Side-chain swaps in a minibinder against a Moumouvirus FNIP repeat protein

The target is an FNIP repeat-containing protein from Moumouvirus, or possibly one domain of it.

Target sequence: MQKISKYVYFSKEYYYEEIKNVLYKYNFRRIRFIVNCRNYKNIPDGITHLTFRPSFNQLVKDFIPTSVTHLIFGWEFNQLIQGCIPNNVKYLEFGGHFNQSIKGCIPNSVTHLIFGELFNQSIEGCIPDSVTHLTFGWLFKRSIKNNIPNSVVYLKLYKKFYEKVKEDIPNNIFVDIY

Starting binder, 75 residues: MEELIARMVAELLENNTLETAKRYLREIEARGGTLLQALDYIKRYMRENGETEEINDVMHDVFEGYVELKQEQAQ

Backbone model:
Amino acid sequence: MQKISKYVYFSKEYYYEEIKNVLYKYNFRRIRFIVNCRNYKNIPDGITHLTFRPSFNQLVKDFIPTSVTHLIFGWEFNQLIQGCIPNNVKYLEFGGHFNQSIKGCIPNSVTHLIFGELFNQSIEGCIPDSVTHLTFGWLFKRSIKNNIPNSVVYLKLYKKFYEKVKEDIPNNIFVDIY
Amino acid sequence: MEELIARMVAELLENNTLETAKRYLREIEARGGTLLQALDYIKRYMRENGETEEINDVMHDVFEGYVELKQEQAQ
Repeated sequence: MQKISKYVYFSKEYYYEEIKNVLYKYNFRRIRFIVNCRNYKNIPDGITHLTFRPSFNQLVKDFIPTSVTHLIFGWEFNQLIQGCIPNNVKYLEFGGHFNQSIKGCIPNSVTHLIFGELFNQSIEGCIPDSVTHLTFGWLFKRSIKNNIPNSVVYLKLYKKFYEKVKEDIPNNIFVDIY
Repeated sequence: MEELIARMVAELLENNTLETAKRYLREIEARGGTLLQALDYIKRYMRENGETEEINDVMHDVFEGYVELKQEQAQ
């Protein structure tokens, strides 16, 4: 655990039970709080960085604290998310298995939106004008024509999809091809 | 399990076909393995050998093969 006056950075994941006795005593920032089926109803108020464990795949409606700004779903998560993502989330990352409709689900606070490896749902009307950094996974094949907001400056996508859709990518975007 | 996954990656690097990916994925599942184990191996391979176009294409076809296999199994 490395402490800096304004920022606390962790290179490790912690279960809530490992830190619960000291959490309210210290102003931890960037704590990756790990959600599993044992602790998912007991997330402390004030947590800003929330990570779901790879095996977590349960509904999250009314579950995620409004203090969360960085939200990372795990590999197995593939539940409906309508109304589930709080309006302070700026960094939103889905895990590999997530492949549900996102219509109306992504709040206007999100600036960094990362889809996982299997995501392949329509994005028409789904990506808010707040998003500046957008990542698609390996299997994304849906239309991007007129679906990428003018706010986007960074777009990451698979090379063979890029070759198919490059004429539809606005010229002002840095494209990171993998 | 690791040996089976390593063999899949080696064969796909030589001859990257969707049918090869699906064949190995069936065997991996039959032995109790997971797609995540295969992906963890490939990510380690990339760290050790570099992120080449060839290994990126292997990664894509492993994902594509997995999706096709699951669609076939659901029918």

The target's site consists largely of loop residues, including Trp75, His97, Glu117, Leu118, Trp138, Leu139 and Lys141, along with Tyr158, Ile177 and Tyr178 in strands and the helical Lys159 and Lys160. The binder meets it with its third and fourth helices.

Every structure and binding outcome here is computed, not measured. Each mutant is built on and compared with the working design, the best binder so far, and all swaps are in the binder.

1. Methionine in place of Leu35, with aspartate in place of Glu64, is predicted to weaken binding. Leu35 rests on the target's Trp75, and Glu64 forms a salt bridge with its Lys141. The shorter aspartate might not reach, but the mutant cannot be placed reliably on the target, so neither swap can be blamed.

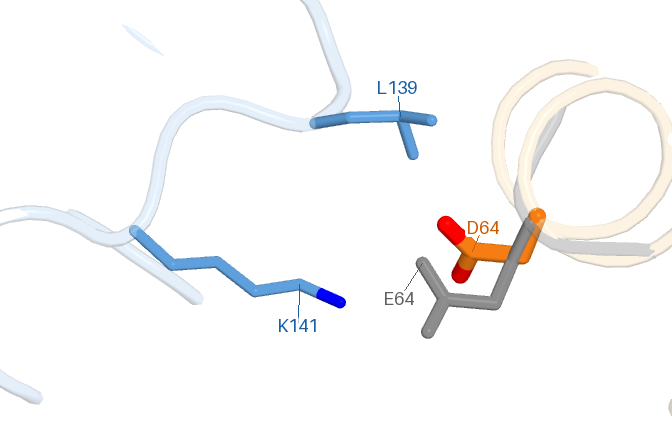
Aspartate in place of Glu64, overlaid on the earlier pose near the target's Leu139 and Lys141, with the old side chain gray, the new one orange and target residues blue. Here and below, any dashes link polar atoms that lie close in one sampled model; some don't hold up in repeat predictions, and the text doesn't count them.

2. With leucine in place of Glu64 and serine in place of Tyr66, predicted affinity decreases. Leucine cannot pair with the target's Lys141, and serine lacks the ring that lies against its His97 and Leu118 while hydrogen bonding to the histidine. Either loss could matter, though the pose is again uncertain.

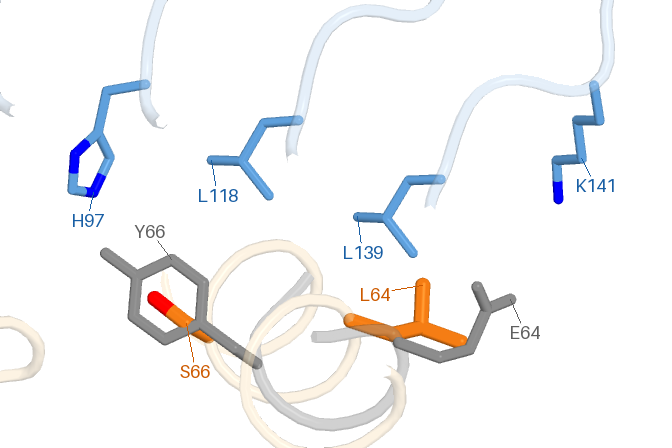
Leucine in place of Glu64 and serine in place of Tyr66, near the target's His97, Leu118, Leu139 and Lys141.

3. Tyrosine in place of Phe63 and threonine in place of Tyr66 make the binder a looser partner in the model. Phe63 sits among the target's Trp75, Glu117, Leu118, Trp138 and Leu139, where an added hydroxyl may fit badly. Tyr66 also loses its ring, and no dependable pose emerges. The starting binder remains the working design.

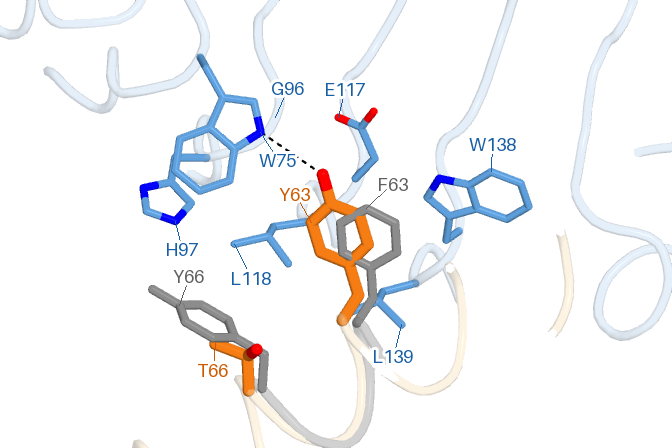
Tyrosine in place of Phe63 and threonine in place of Tyr66, near the target's Trp75, His97, Leu118 and Trp138.

4. Modeling suggests that with leucine in place of Phe63 the binder gains a great deal of affinity. Leucine gives up the target's Trp75 but keeps its other four neighbors. The binder's Lys43 now pairs with the target's Glu117 and its Met46 meets Trp138, while some packing on Lys159 and Tyr178 goes. The smaller side chain probably lets the helices settle better. This becomes the working design.

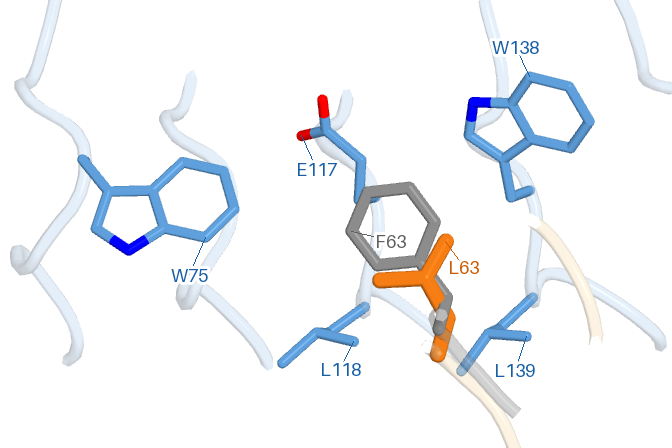
Leucine in place of Phe63, among the target's Trp75, Glu117, Leu118, Trp138 and Leu139.

5. Glutamate in place of Leu36 weakens predicted binding. Both side chains lie against the target's Trp75 from the third helix, so the contacts alone do not explain the loss. A charged group is plausibly a poorer cover for an indole ring than leucine is.

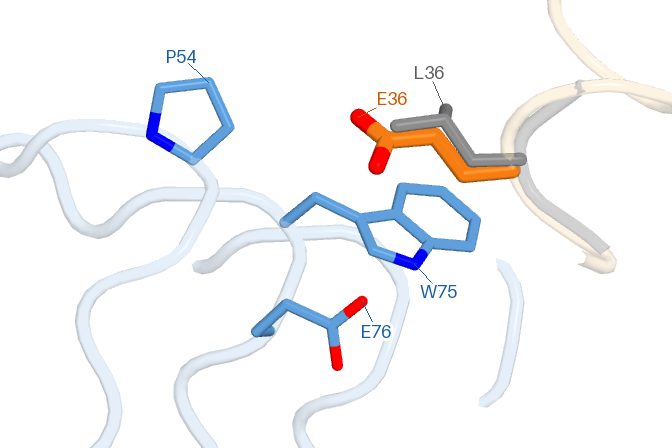
Glutamate in place of Leu36, near the target's Pro54, Trp75 and Glu76.

6. With serine in place of Ala30, computed affinity is roughly maintained. This position in the second helix has no lasting contact with the target before or after, and the swap is not kept.

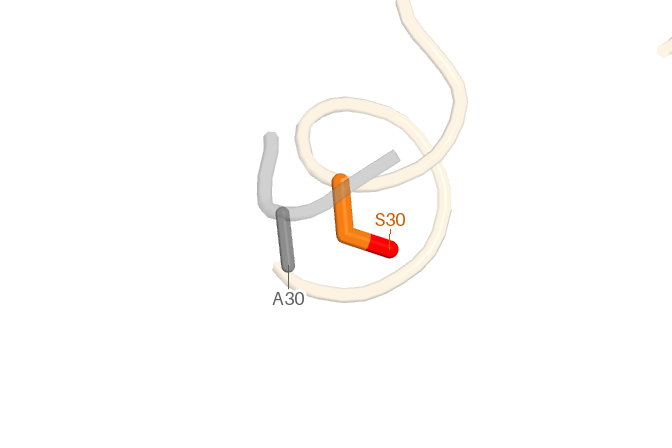
Serine in place of Ala30, with no target residue near enough to draw.

7. Given glutamate in place of Leu36 and leucine in place of Ile42, the target is expected to find the binder an essentially unchanged partner. Glu36 stays on the target's Trp75, close to the like charge of its Glu76. The binder's Leu39 reaches Glu117, and at Trp138 a backbone hydrogen bond from Asn56 replaces packing by Met46 and Asn56. Leu42 seems to offset the glutamate's cost indirectly, having no steady target contact itself. Neither swap is kept.

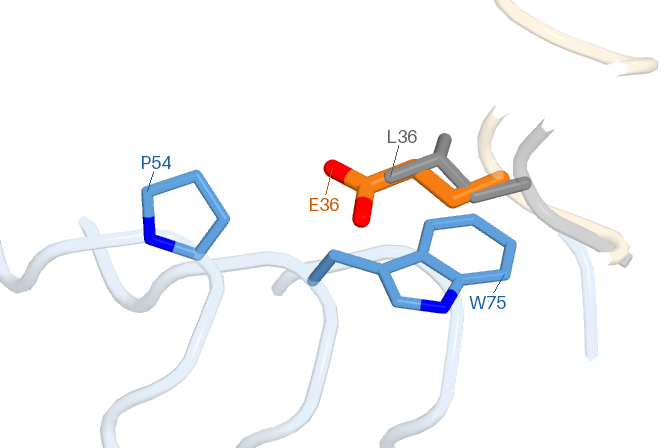
Glutamate in place of Leu36, beside the target's Pro54 and Trp75.

8. With valine in place of Leu63, the modeled binder loses much of its affinity. Valine still touches the target's Glu117, Leu118 and Leu139 but no longer its Trp138, and small gains elsewhere do not compensate. It appears too short for the pocket, and its beta-branching also suits helices poorly.

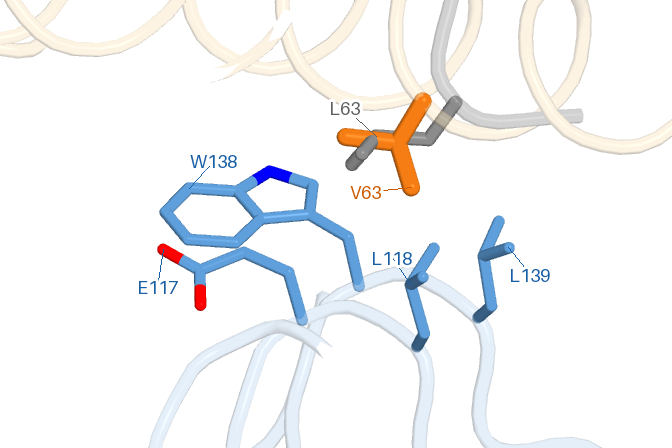
Valine in place of Leu63, among the target's Glu117, Leu118, Trp138 and Leu139.

9. Glutamate in place of Lys43 is predicted to weaken binding. A salt bridge from the third helix to the target's Glu117 gives way to two neighboring negative charges, the likely cause.

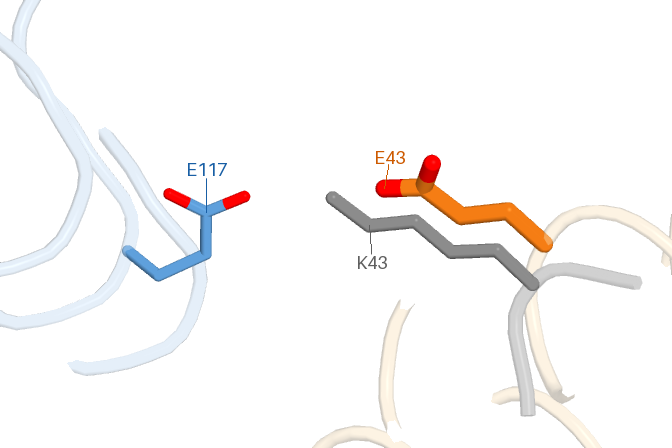
Glutamate in place of Lys43, near the target's Glu117.

10. With aspartate in place of Met46 and glutamate in place of Asn56, predicted affinity decreases sharply. Asp46 loses methionine's contact with the target's Trp138, while Glu56 stays on that ring and gains a salt bridge to the target's Lys159. Extra charge around the tryptophan may cost more than the bridge returns, but the swaps cannot be separated.

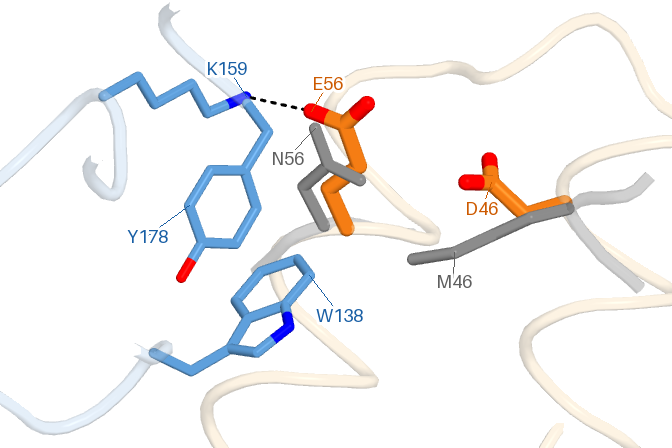
Aspartate in place of Met46 and glutamate in place of Asn56, near the target's Trp138, Lys159 and Tyr178.

11. Alanine in place of Leu36 should leave the target with a looser partner, by the model's account. Alanine still touches the target's Trp75, but presumably covers less of it. Like the lone glutamate swap, this points to the value of leucine's nonpolar bulk.

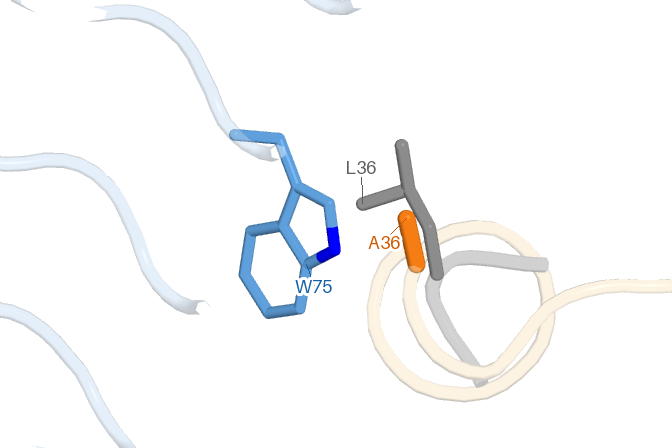
Alanine in place of Leu36, beside the target's Trp75.

12. Modeling indicates that with glutamate in place of Leu36 and arginine in place of Leu39 the binder gains affinity. Both touch the target's Trp75, and arginine's long chain also reaches its Glu117, taking over the salt bridge from the binder's Lys43. At the target's Trp138, hydrogen bonds from Asn56 replace packing by Met46 and Asn56. Since Glu36 alone is unfavorable, the gain can be traced to adding Arg39. Both swaps enter the working design.

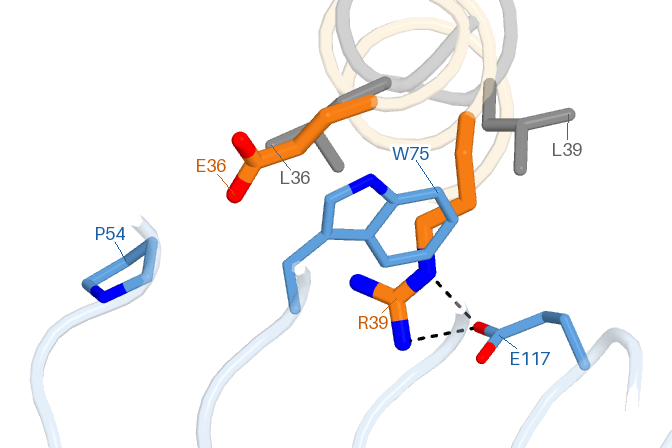
Glutamate in place of Leu36 and arginine in place of Leu39, near the target's Pro54, Trp75 and Glu117.

13. Isoleucine in place of Leu63, with phenylalanine in place of Tyr66, greatly weakens predicted binding. Isoleucine keeps all of leucine's neighbors, though with a different shape. Phenylalanine lacks the hydroxyl for bonding to the target's His97 and only grazes that residue and Leu118. The binder's Asn56 also loses a hydrogen bond to Trp138. Either swap could be responsible.

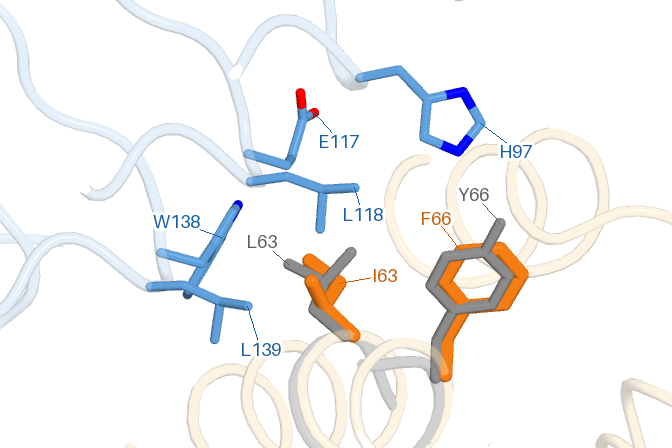
Isoleucine in place of Leu63 and phenylalanine in place of Tyr66, near the target's His97, Leu118, Trp138 and Leu139.

14. With valine in place of Leu63, now alongside Arg39, computed affinity again falls steeply. Valine once more misses the target's Trp138, while the binder's Asn56 loses a hydrogen bond to that residue and its His60 leaves Leu139. The repeat supports the idea that this pocket needs leucine's reach.

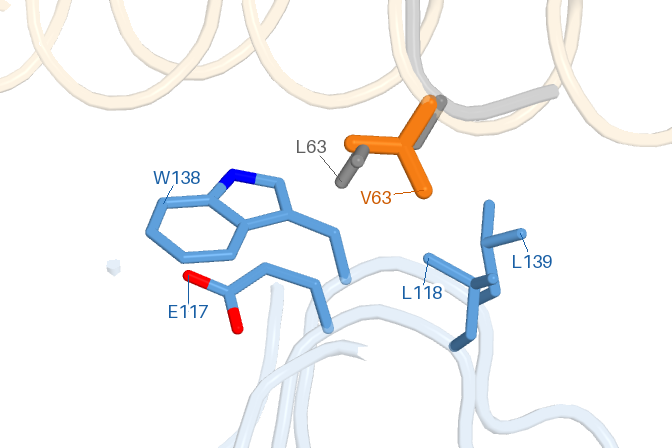
Valine in place of Leu63, beside the target's Glu117, Leu118, Trp138 and Leu139.

15. With lysine in place of Arg23 and phenylalanine in place of Glu53, the target is expected to find the binder a tighter partner. Phe53 gives up a salt bridge with the target's Lys159 but lies against that lysine, Ile177 and Tyr178. The binder's Asn56 regains packing on Trp138, while its Tyr66 loses packing on His97. Position 23 makes no steady contact, so the new nonpolar surface is the likelier cause, though it is not tested alone. Both swaps are carried forward.

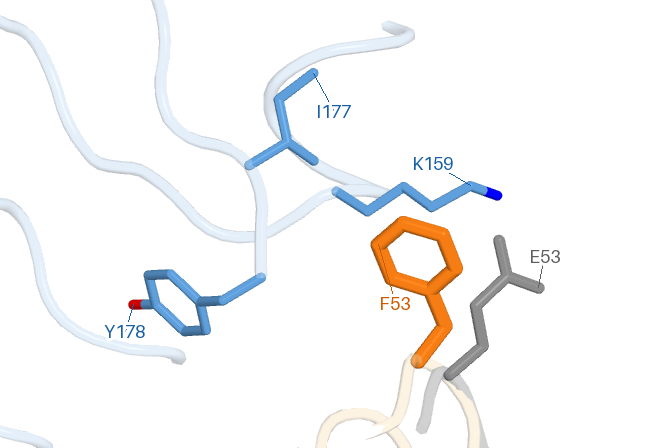
Phenylalanine in place of Glu53, near the target's Lys159, Ile177 and Tyr178.

16. With lysine in place of Arg39 and asparagine in place of Asp61, the modeled binder loses affinity. Lysine stays on the target's Trp75 but drops both the packing and the salt bridge with its Glu117, and the binder's Asn56 loses a hydrogen bond to Trp138. Position 61 has no regular target contact, so arginine's reach is probably what is missed. Neither swap is kept.

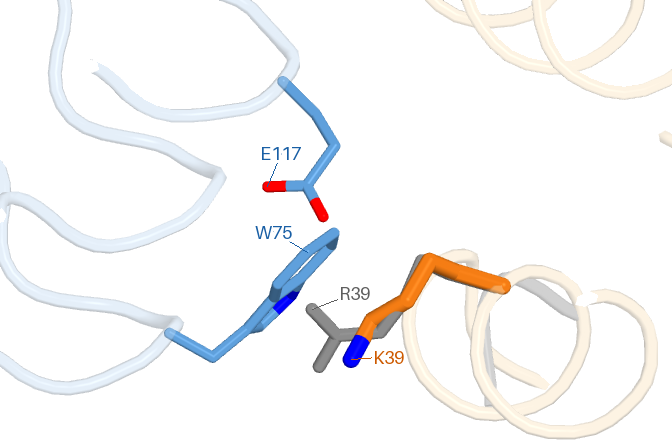
Lysine in place of Arg39, near the target's Trp75 and Glu117.

The best design overall is mutant 15, which carries Lys23, Glu36, Arg39, Phe53 and Leu63. It is predicted to bind far better than the starting binder, with a confidently modeled interface.

Final sequence: MEELIARMVAELLENNTLETAKKYLREIEARGGTLEQARDYIKRYMRENGETFEINDVMHDVLEGYVELKQEQAQ

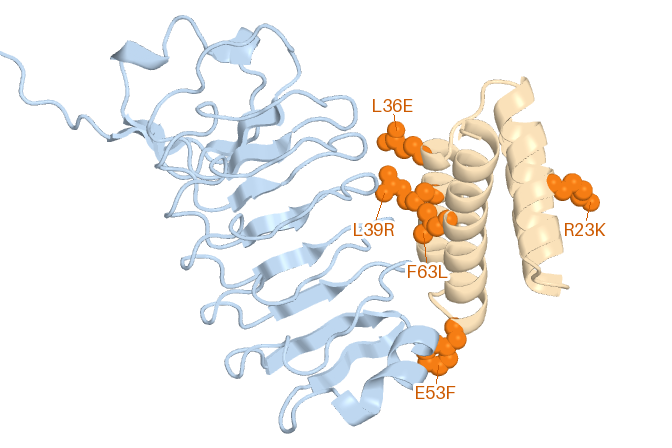
The final complex, with the target pale blue, the binder pale orange and side chains that differ from the start as orange spheres.

The predictions favor leucine at binder position 63, in the pocket formed by the target's Glu117, Leu118, Trp138 and Leu139, over both the larger phenylalanine and the shorter valine. They favor a positive charge facing the target's Glu117, best supplied by an arginine at 39 that also lies on Trp75, and disfavor an acid at 43. Leucines at 35 and 36 suit Trp75; Glu36 is carried along with Arg39 but is unfavorable alone. An aromatic ring at 53 appears to suit the target's Lys159, Ile177 and Tyr178.

Around this core, the favored design keeps Asn56, Met59 and His60 against the target's Trp138, Asp57 bonded to its Tyr158 and Lys160, Glu64 paired with its Lys141, and Tyr66 hydrogen bonded to its His97. Changing Glu64 or Tyr66, or putting acids at 46 and 56, is best avoided, although that evidence comes only from paired swaps.